The starting design is a 125-residue nanobody directed at a mitomycin resistance protein from Cyanophyceae, or possibly one domain of it. All three of its CDR loops lie against a patch of target helices and the loop between them.

Target: MQKPLNEVKKLEDLPNIGKAISADLRSIGIDSPNQLKLREPLDIFNELASVMWHRHDPCLLDSLISAKRFLNGEAAQPWWHYTDERRILLKSYAKEKRNIEI

Starting nanobody: QVQLVESGGGSVQAGGSLRLSCAASGQTSDLLWVGWFRQAPGKEREGVAALYLLEGKTYYADSVKGRFTVSLDNAKNTVYLQMNSLKPEDTALYYCAAQSISSTKRGGPDPYDYWGQGTQVTVSA

Here is the predicted structure of the unmutated complex.
Amino acid sequence: MQKPLNEVKKLEDLPNIGKAISADLRSIGIDSPNQLKLREPLDIFNELASVMWHRHDPCLLDSLISAKRFLNGEAAQPWWHYTDERRILLKSYAKEKRNIEI
Amino acid sequence: QVQLVESGGGSVQAGGSLRLSCAASGQTSDLLWVGWFRQAPGKEREGVAALYLLEGKTYYADSVKGRFTVSLDNAKNTVYLQMNSLKPEDTALYYCAAQSISSTKRGGPDPYDYWGQGTQVTVSA
Repeated sequence: MQKPLNEVKKLEDLPNIGKAISADLRSIGIDSPNQLKLREPLDIFNELASVMWHRHDPCLLDSLISAKRFLNGEAAQPWWHYTDERRILLKSYAKEKRNIEI
Repeated sequence: QVQLVESGGGSVQAGGSLRLSCAASGQTSDLLWVGWFRQAPGKEREGVAALYLLEGKTYYADSVKGRFTVSLDNAKNTVYLQMNSLKPEDTALYYCAAQSISSTKRGGPDPYDYWGQGTQVTVSA
């Protein structure tokens, strides 16, 4: 059962953020929901690559989007609700990086 | 769909060098990671090195840092693993693997979507 927003105190209280993701977030200096709220999900996802590398999967970005939207007052949704948004976000970022290389 | 073909494996004495190649074909523009994994007999497969394509950054297992280098040739869609100062414990079957931006694989130690057949590296004392 998802805690209501006003009862969220720690990372594990956020939707789709379990013990493993919380530990990885703490390893890059994100220790609280407020710190996560201040960051863009794609920026967090890119930074997590350094600590996760061989276990860094794109569904992680779905979970980060979910957590941030919940912190901004939206209803909690399962992480797969955000998969299409994540695909668009990553494809747009990949296209931007290729344009720089051209 | 992406196909990966490894080459460059072989036998070498300790202290020697080898360069592995991973040629990628198909929808390679949708890749997020390209990684090198290895599996020695009787051991679990382990990550060796990886390239994060969106940031151009490389990462290495502690056991190979300073000895192995990943590089990319965009024109050839080929990722290389340069292996220097090889040790007998580097003996393994080496795999190239790639992860798609569109993947729905969640978590775990093996989020990669595409795998090559592997190329054997044998380092004699």

Every structure and binding effect described here comes from computation, not experiment. Residues are numbered sequentially along each chain, not by an antibody convention.

CDR1 and CDR2 cover the target's Phe45 to Ser50, the loop residues Trp53 and His56, and Tyr93 and Ala94. CDR3 follows the target from His54 to Cys59 and reaches Trp79, Arg86, Arg87 and Leu90. Each mutant is compared with the parent sequence, meaning the best design up to that point.

E55L replaces a CDR2 glutamate that rests against the target's Asn46 and Tyr93 and hydrogen-bonds to both. With this replacement, the binder is predicted to bind more strongly. Leu55 keeps only a nonpolar contact with Asn46, and binder Pro111 leaves target Arg55. The glutamate's hydrogen bonds may not repay the cost of stripping water from its charge. E55L enters the parent sequence.

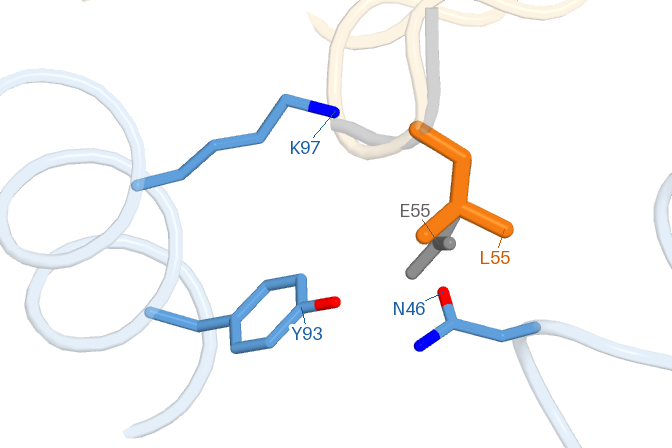
E55L beside target Asn46, Tyr93 and Lys97, with the old side chain gray, the new one orange and target residues blue. Only one of the repeated predictions is pictured each time, with dashes for its possible hydrogen bonds; a bond that most other predictions lack is treated as absent in the text.

W33S changes the CDR1 tryptophan that lies against target Ala49, Trp53 and His56 and hydrogen-bonds to His56. Here, predicted binding gets worse. Ser33 makes no lasting contact, and the binder's Leu32 and Ser103 lose target Phe45 and Pro58, respectively. Serine is probably too short to fill the space the ring leaves. Trp33 stays.

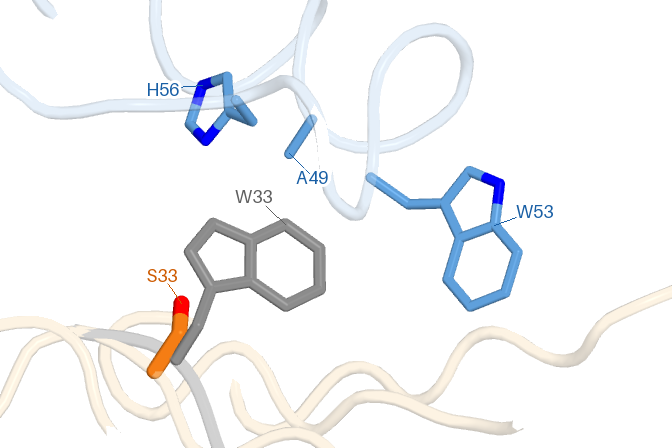
W33S with target Ala49, Trp53 and His56.

S102D/K105I alters CDR3, where Ser102 touches target Arg87 and bonds to it through the backbone, while Lys105 only grazes target Asp57 and Cys59. The pair strengthens predicted binding. Asp102 keeps the serine's contacts and adds salt bridges to target Arg87 and Lys91, whereas Ile105 remains marginal. Binder Pro109 gains a backbone hydrogen bond to target His54, and binder Leu55 reaches target Tyr93. Charge pairing is a plausible cause, though neither replacement is tested alone. Both are carried forward.

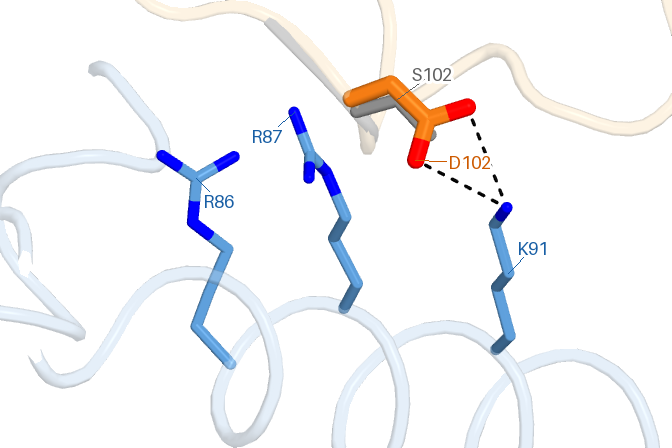
S102D with target Arg86, Arg87 and Lys91.

D102F/P111G replaces that salt-bridging aspartate along with a CDR3 proline resting on target Arg55 and Asp57. The takeaway is that modelled binding deteriorates. Phe102 still touches Arg87 but cannot form salt bridges, and Gly111 merely skims target His56 and Pro58. Binder Gln99 and Pro109 also lose their hydrogen bonds to the target loop. Lost charge pairing, a floppier CDR3 or both could be responsible, and neither replacement is kept.

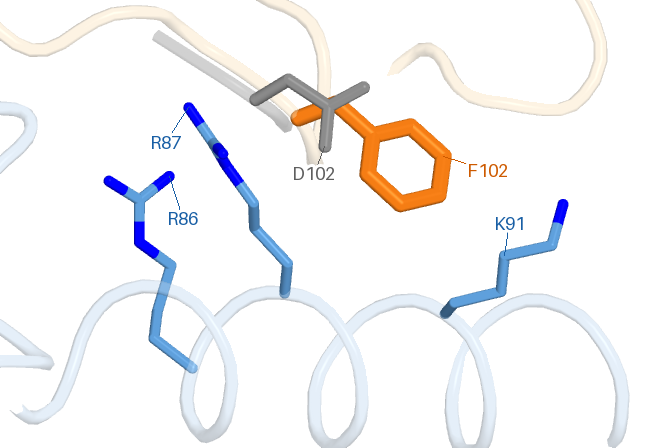
D102F with target Arg86, Arg87 and Lys91.

Y59G removes a CDR2 ring that lies against target Ser50 and Trp53. Edited this way, the binder is expected to bind about as strongly as before. Gly59 makes only a glancing contact with Trp53, which suggests that the tyrosine's contacts bring little net benefit in this parent sequence. Tyr59 remains.

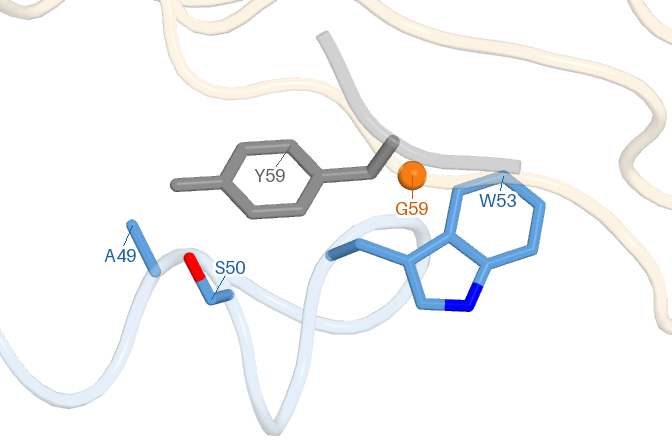
Y59G with target Ala49, Ser50 and Trp53.

W33T returns to the tryptophan that meets target Ala49, Trp53 and His56. For this mutant, computed binding gets worse. Thr33 has no persistent partner, and binder Gln99 slips off target Pro58. Like serine, threonine offers a hydroxyl but apparently lacks the reach to use it on His56. The parent sequence is unchanged.

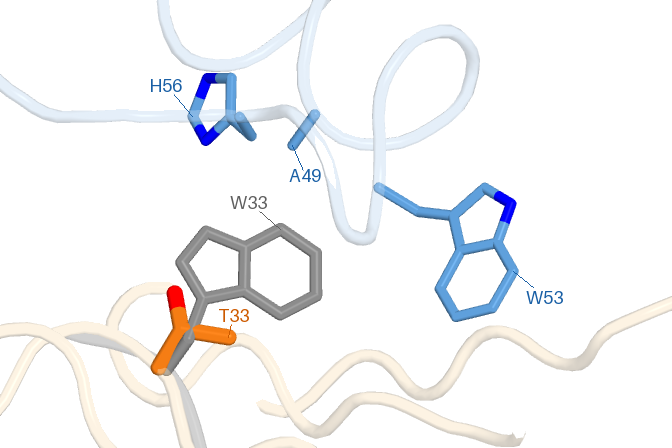
W33T with target Ala49, Trp53 and His56.

S103P replaces a CDR3 serine that touches target Pro58 and makes a backbone hydrogen bond to target Arg86. It weakens predicted binding. Pro103 still meets Pro58, but the hydrogen bond is gone, and binder Asp102 trades its salt bridge with target Lys91 for one with Arg86. Proline's restricted backbone may force this stretch into a less favorable shape. Ser103 stays.

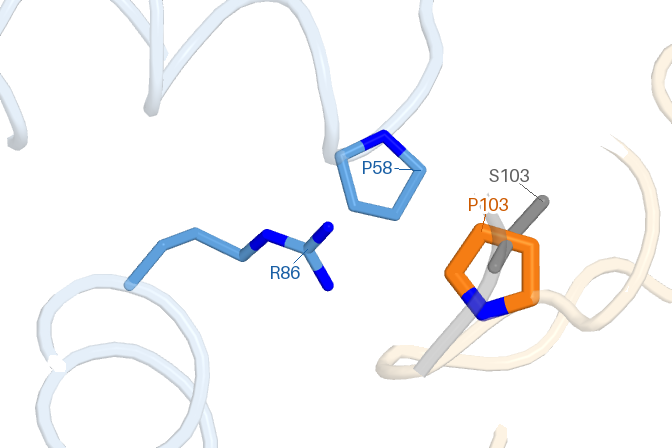
S103P with target Pro58 and Arg86.

Q99D/P109Y changes two CDR3 residues that hold the target loop. Gln99 bonds to the backbone of target His56 and touches Pro58, while Pro109 makes a backbone hydrogen bond to target His54. The upshot is that predicted binding deteriorates. Asp99 still touches Pro58 and now bonds to the His56 side chain, but Tyr109 finds no regular partner. Binder Tyr52 also loses target His56. A looser grip on the loop is a likely cause, though it cannot be assigned to either replacement. Both are dropped.

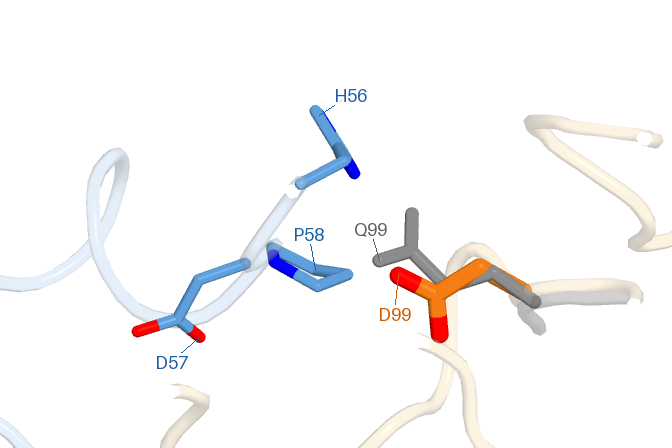
Q99D with target His56, Asp57 and Pro58.

W33Y puts a different aromatic residue in place of the tryptophan touching target Ala49, Trp53 and His56. With this replacement, the binder is expected to bind more strongly. Tyr33 gives up Ala49 and Trp53 but still lies against His56 and hydrogen-bonds to it. Binder Leu32 gains target Leu90, and binder Tyr59 gains Ala49. The smaller ring seems to preserve the His56 interaction while letting its neighbors settle closer. W33Y joins the parent sequence.

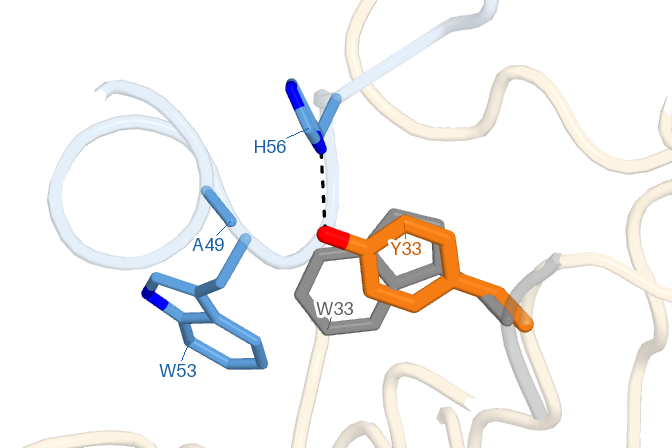
W33Y with target Ala49, Trp53 and His56.

T28W enlarges a CDR1 residue that has no consistent contact with the target. In this case, modelled binding gets worse. Trp28 finds no partner either, and binder Arg106, over in CDR3, loses its hydrogen bond to the backbone of target Asn16. The local contacts do not explain the result. Thr28 is retained.

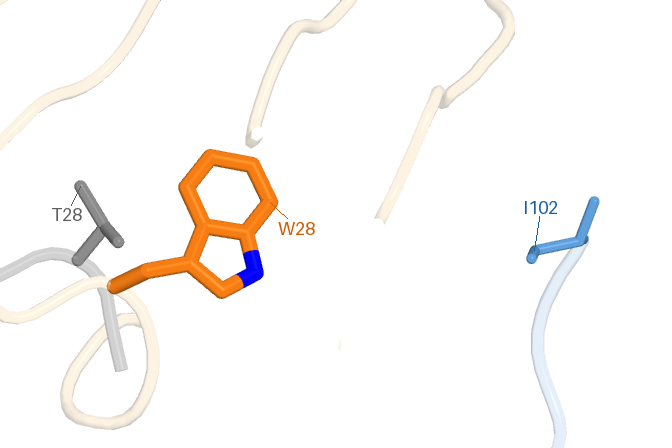
T28W with target Ile102.

Y33G strips away the ring that touches and hydrogen-bonds to target His56. It greatly weakens predicted binding. Gly33 holds nothing on the target, and neighboring Leu32 loses target Phe45 and Leu90. Together with the serine and threonine mutants, this suggests that a ring at binder position 33 both engages His56 and supports the adjacent hydrophobic contacts. Tyr33 stays.

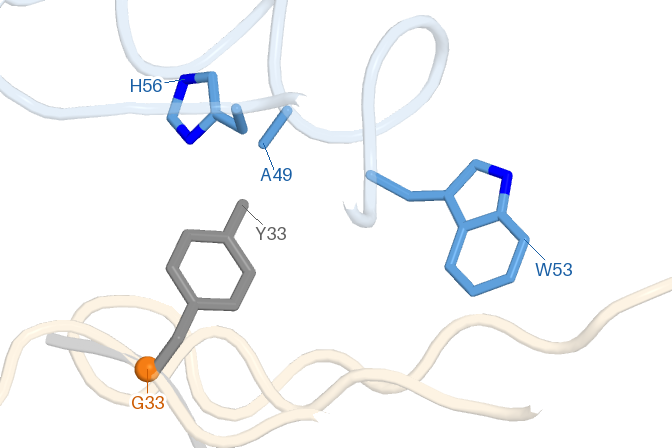
Y33G with target Ala49, Trp53 and His56.

L32K/Y52S spans two loops. Leu32 in CDR1 nestles against target Phe45, Pro58 and Leu90, while Tyr52 in CDR2 touches target Asn46, Ala49 and His56 and hydrogen-bonds to Asn46. The takeaway is that computed binding deteriorates sharply. Lys32 keeps Phe45 and forms hydrogen bonds to His56 but loses Pro58 and Leu90, and Ser52 falls out of contact. A charge in a hydrophobic patch and the loss of a well-seated ring could each be costly, and this mutant does not separate them. Neither is kept.

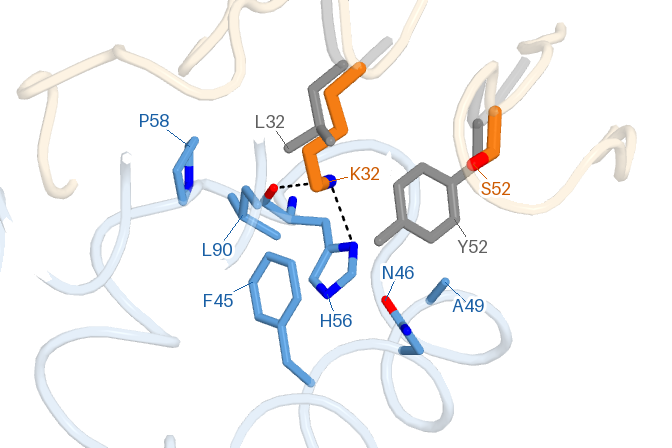
L32K/Y52S with target Phe45, Asn46, Ala49, His56, Pro58 and Leu90.

Y59W enlarges the tyrosine that now lies against target Ala49, Ser50 and Trp53. With this change, the binder is predicted to bind less strongly. Trp59 spreads across target Ser50 to Trp53 and bonds to the backbone of Ala49 and Met52. However, binder Ala61 loses target Trp53, binder Gln99 loses its bond to target His56, and binder Ser103 leaves target Pro58. The larger ring may win its local contacts by shifting the rest of the nanobody. Tyr59 remains.

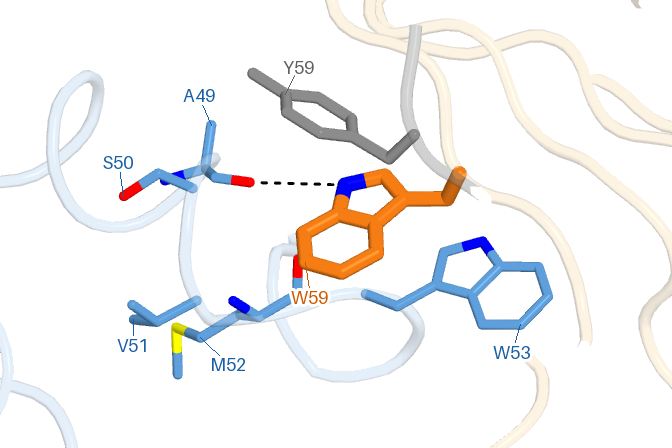
Y59W with target Ala49, Ser50, Val51, Met52 and Trp53.

L54P replaces a CDR2 leucine resting against target Tyr93 and Ala94. Here, predicted binding gets much worse. Pro54 touches the same residues, and the only contact lost is between binder Tyr52 and target His56. That hardly accounts for so large a drop, though proline may strain the CDR2 backbone. Leu54 stays.

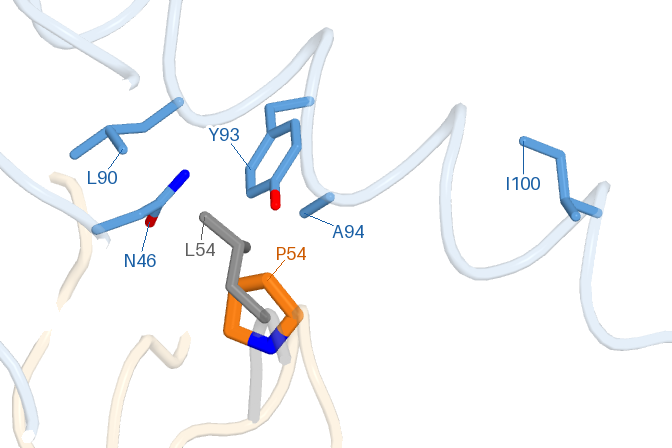
L54P with target Asn46, Leu90, Tyr93, Ala94 and Ile100.

Y59E substitutes an acid for the ring beside target Ala49, Ser50 and Trp53. It greatly weakens modelled binding. Glu59 touches only Trp53 and forms no salt bridge. Since glycine is tolerated here, albeit in an earlier parent sequence, the likelier problem is an unpaired charge against an uncharged surface rather than the missing ring. The replacement is not kept.

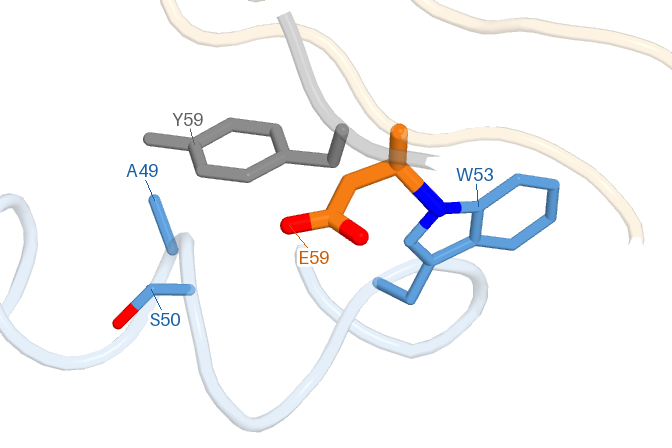
Y59E with target Ala49, Ser50 and Trp53.

D110L changes a CDR3 aspartate that only brushes target His54. The result is that predicted binding holds roughly steady. Leu110 makes no lasting contact, so this side chain probably contributes little to the interface either way. The parent sequence keeps Asp110.

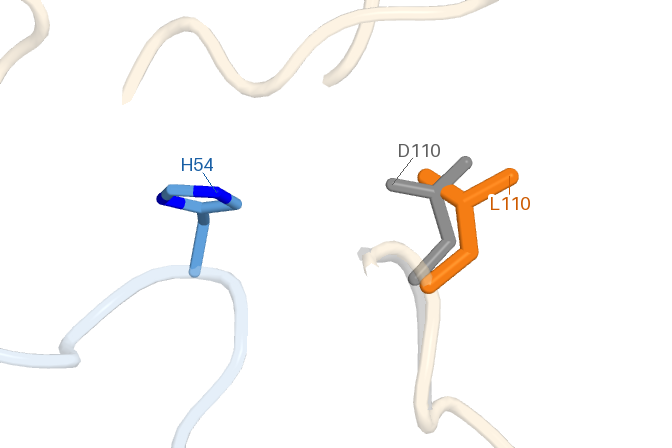
D110L with target His54.

P109K/Y112L replaces the CDR3 proline whose backbone bonds to target His54, together with a tyrosine at the fringe of target Trp53 and His54. With both replacements, the binder is expected to bind far less strongly. Neither new residue stays in touch with the target, and the binder's framework Phe37 loses His54 while its Leu32 loses target Phe45. The original pair may shape CDR3 around His54, but their separate roles are unresolved. Both replacements are discarded.

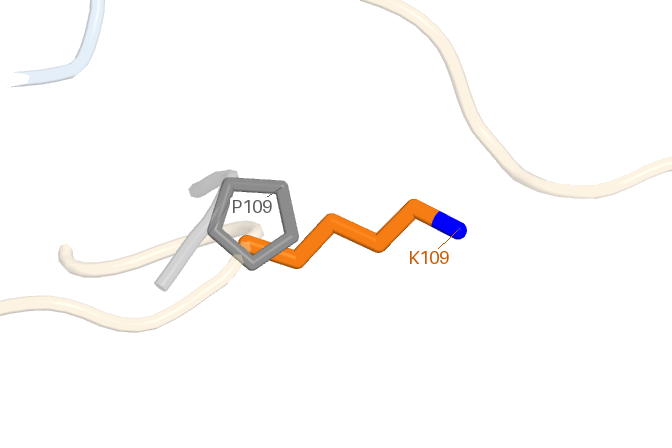
P109K, with the old binder laid onto the new pose and no target residue close enough to be drawn.

The best design overall is the W33Y mutant, which carries W33Y/E55L/S102D/K105I relative to the start. It is predicted to bind far better than the starting nanobody, and its interface is modelled with confidence.

Final nanobody: QVQLVESGGGSVQAGGSLRLSCAASGQTSDLLYVGWFRQAPGKEREGVAALYLLLGKTYYADSVKGRFTVSLDNAKNTVYLQMNSLKPEDTALYYCAAQSIDSTIRGGPDPYDYWGQGTQVTVSA

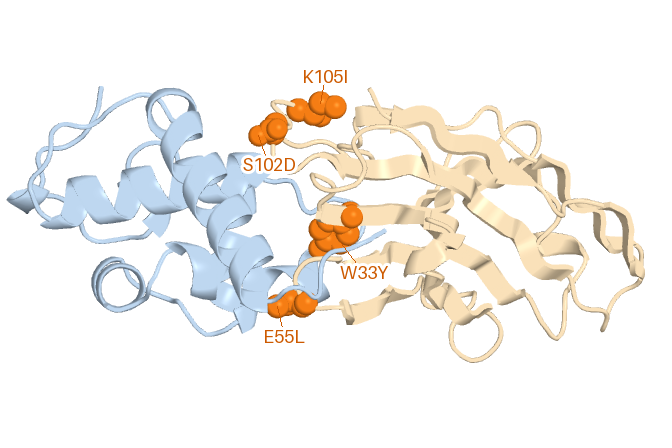
The whole final complex, with the target pale blue, the binder pale orange and the side chains that differ from the start as orange spheres.

On this target, the predictions favor a binder that grips the loop around His56 and covers the helices on either side. The clearest preference is for a hydrogen-bonding aromatic residue at binder position 33, facing target His56, where tyrosine does better than tryptophan and small residues do poorly. Nearby, they favor keeping Leu32 against target Phe45, Pro58 and Leu90 and Tyr52 against target Asn46, although those two are tested only together. Leucine suits binder positions 54 and 55, near target Tyr93.

In CDR3, the favored design places Asp102 opposite target Arg87 and Lys91, with the caveat that it arrives alongside Ile105. It also retains Ser103 for its backbone bond to target Arg86, and Gln99, Pro109, Pro111 and Tyr112 along the target loop, all four supported only by double mutants. Binder position 110 appears tolerant, and position 59 can lose its tyrosine more readily than it can accept tryptophan or glutamate.

The predictions argue against proline at binder positions 54 and 103, added bulk at 28, and unpaired charge against the target's uncharged patches. Extra contacts at one residue are not favored when they come at the expense of the hold on target His56 and Pro58.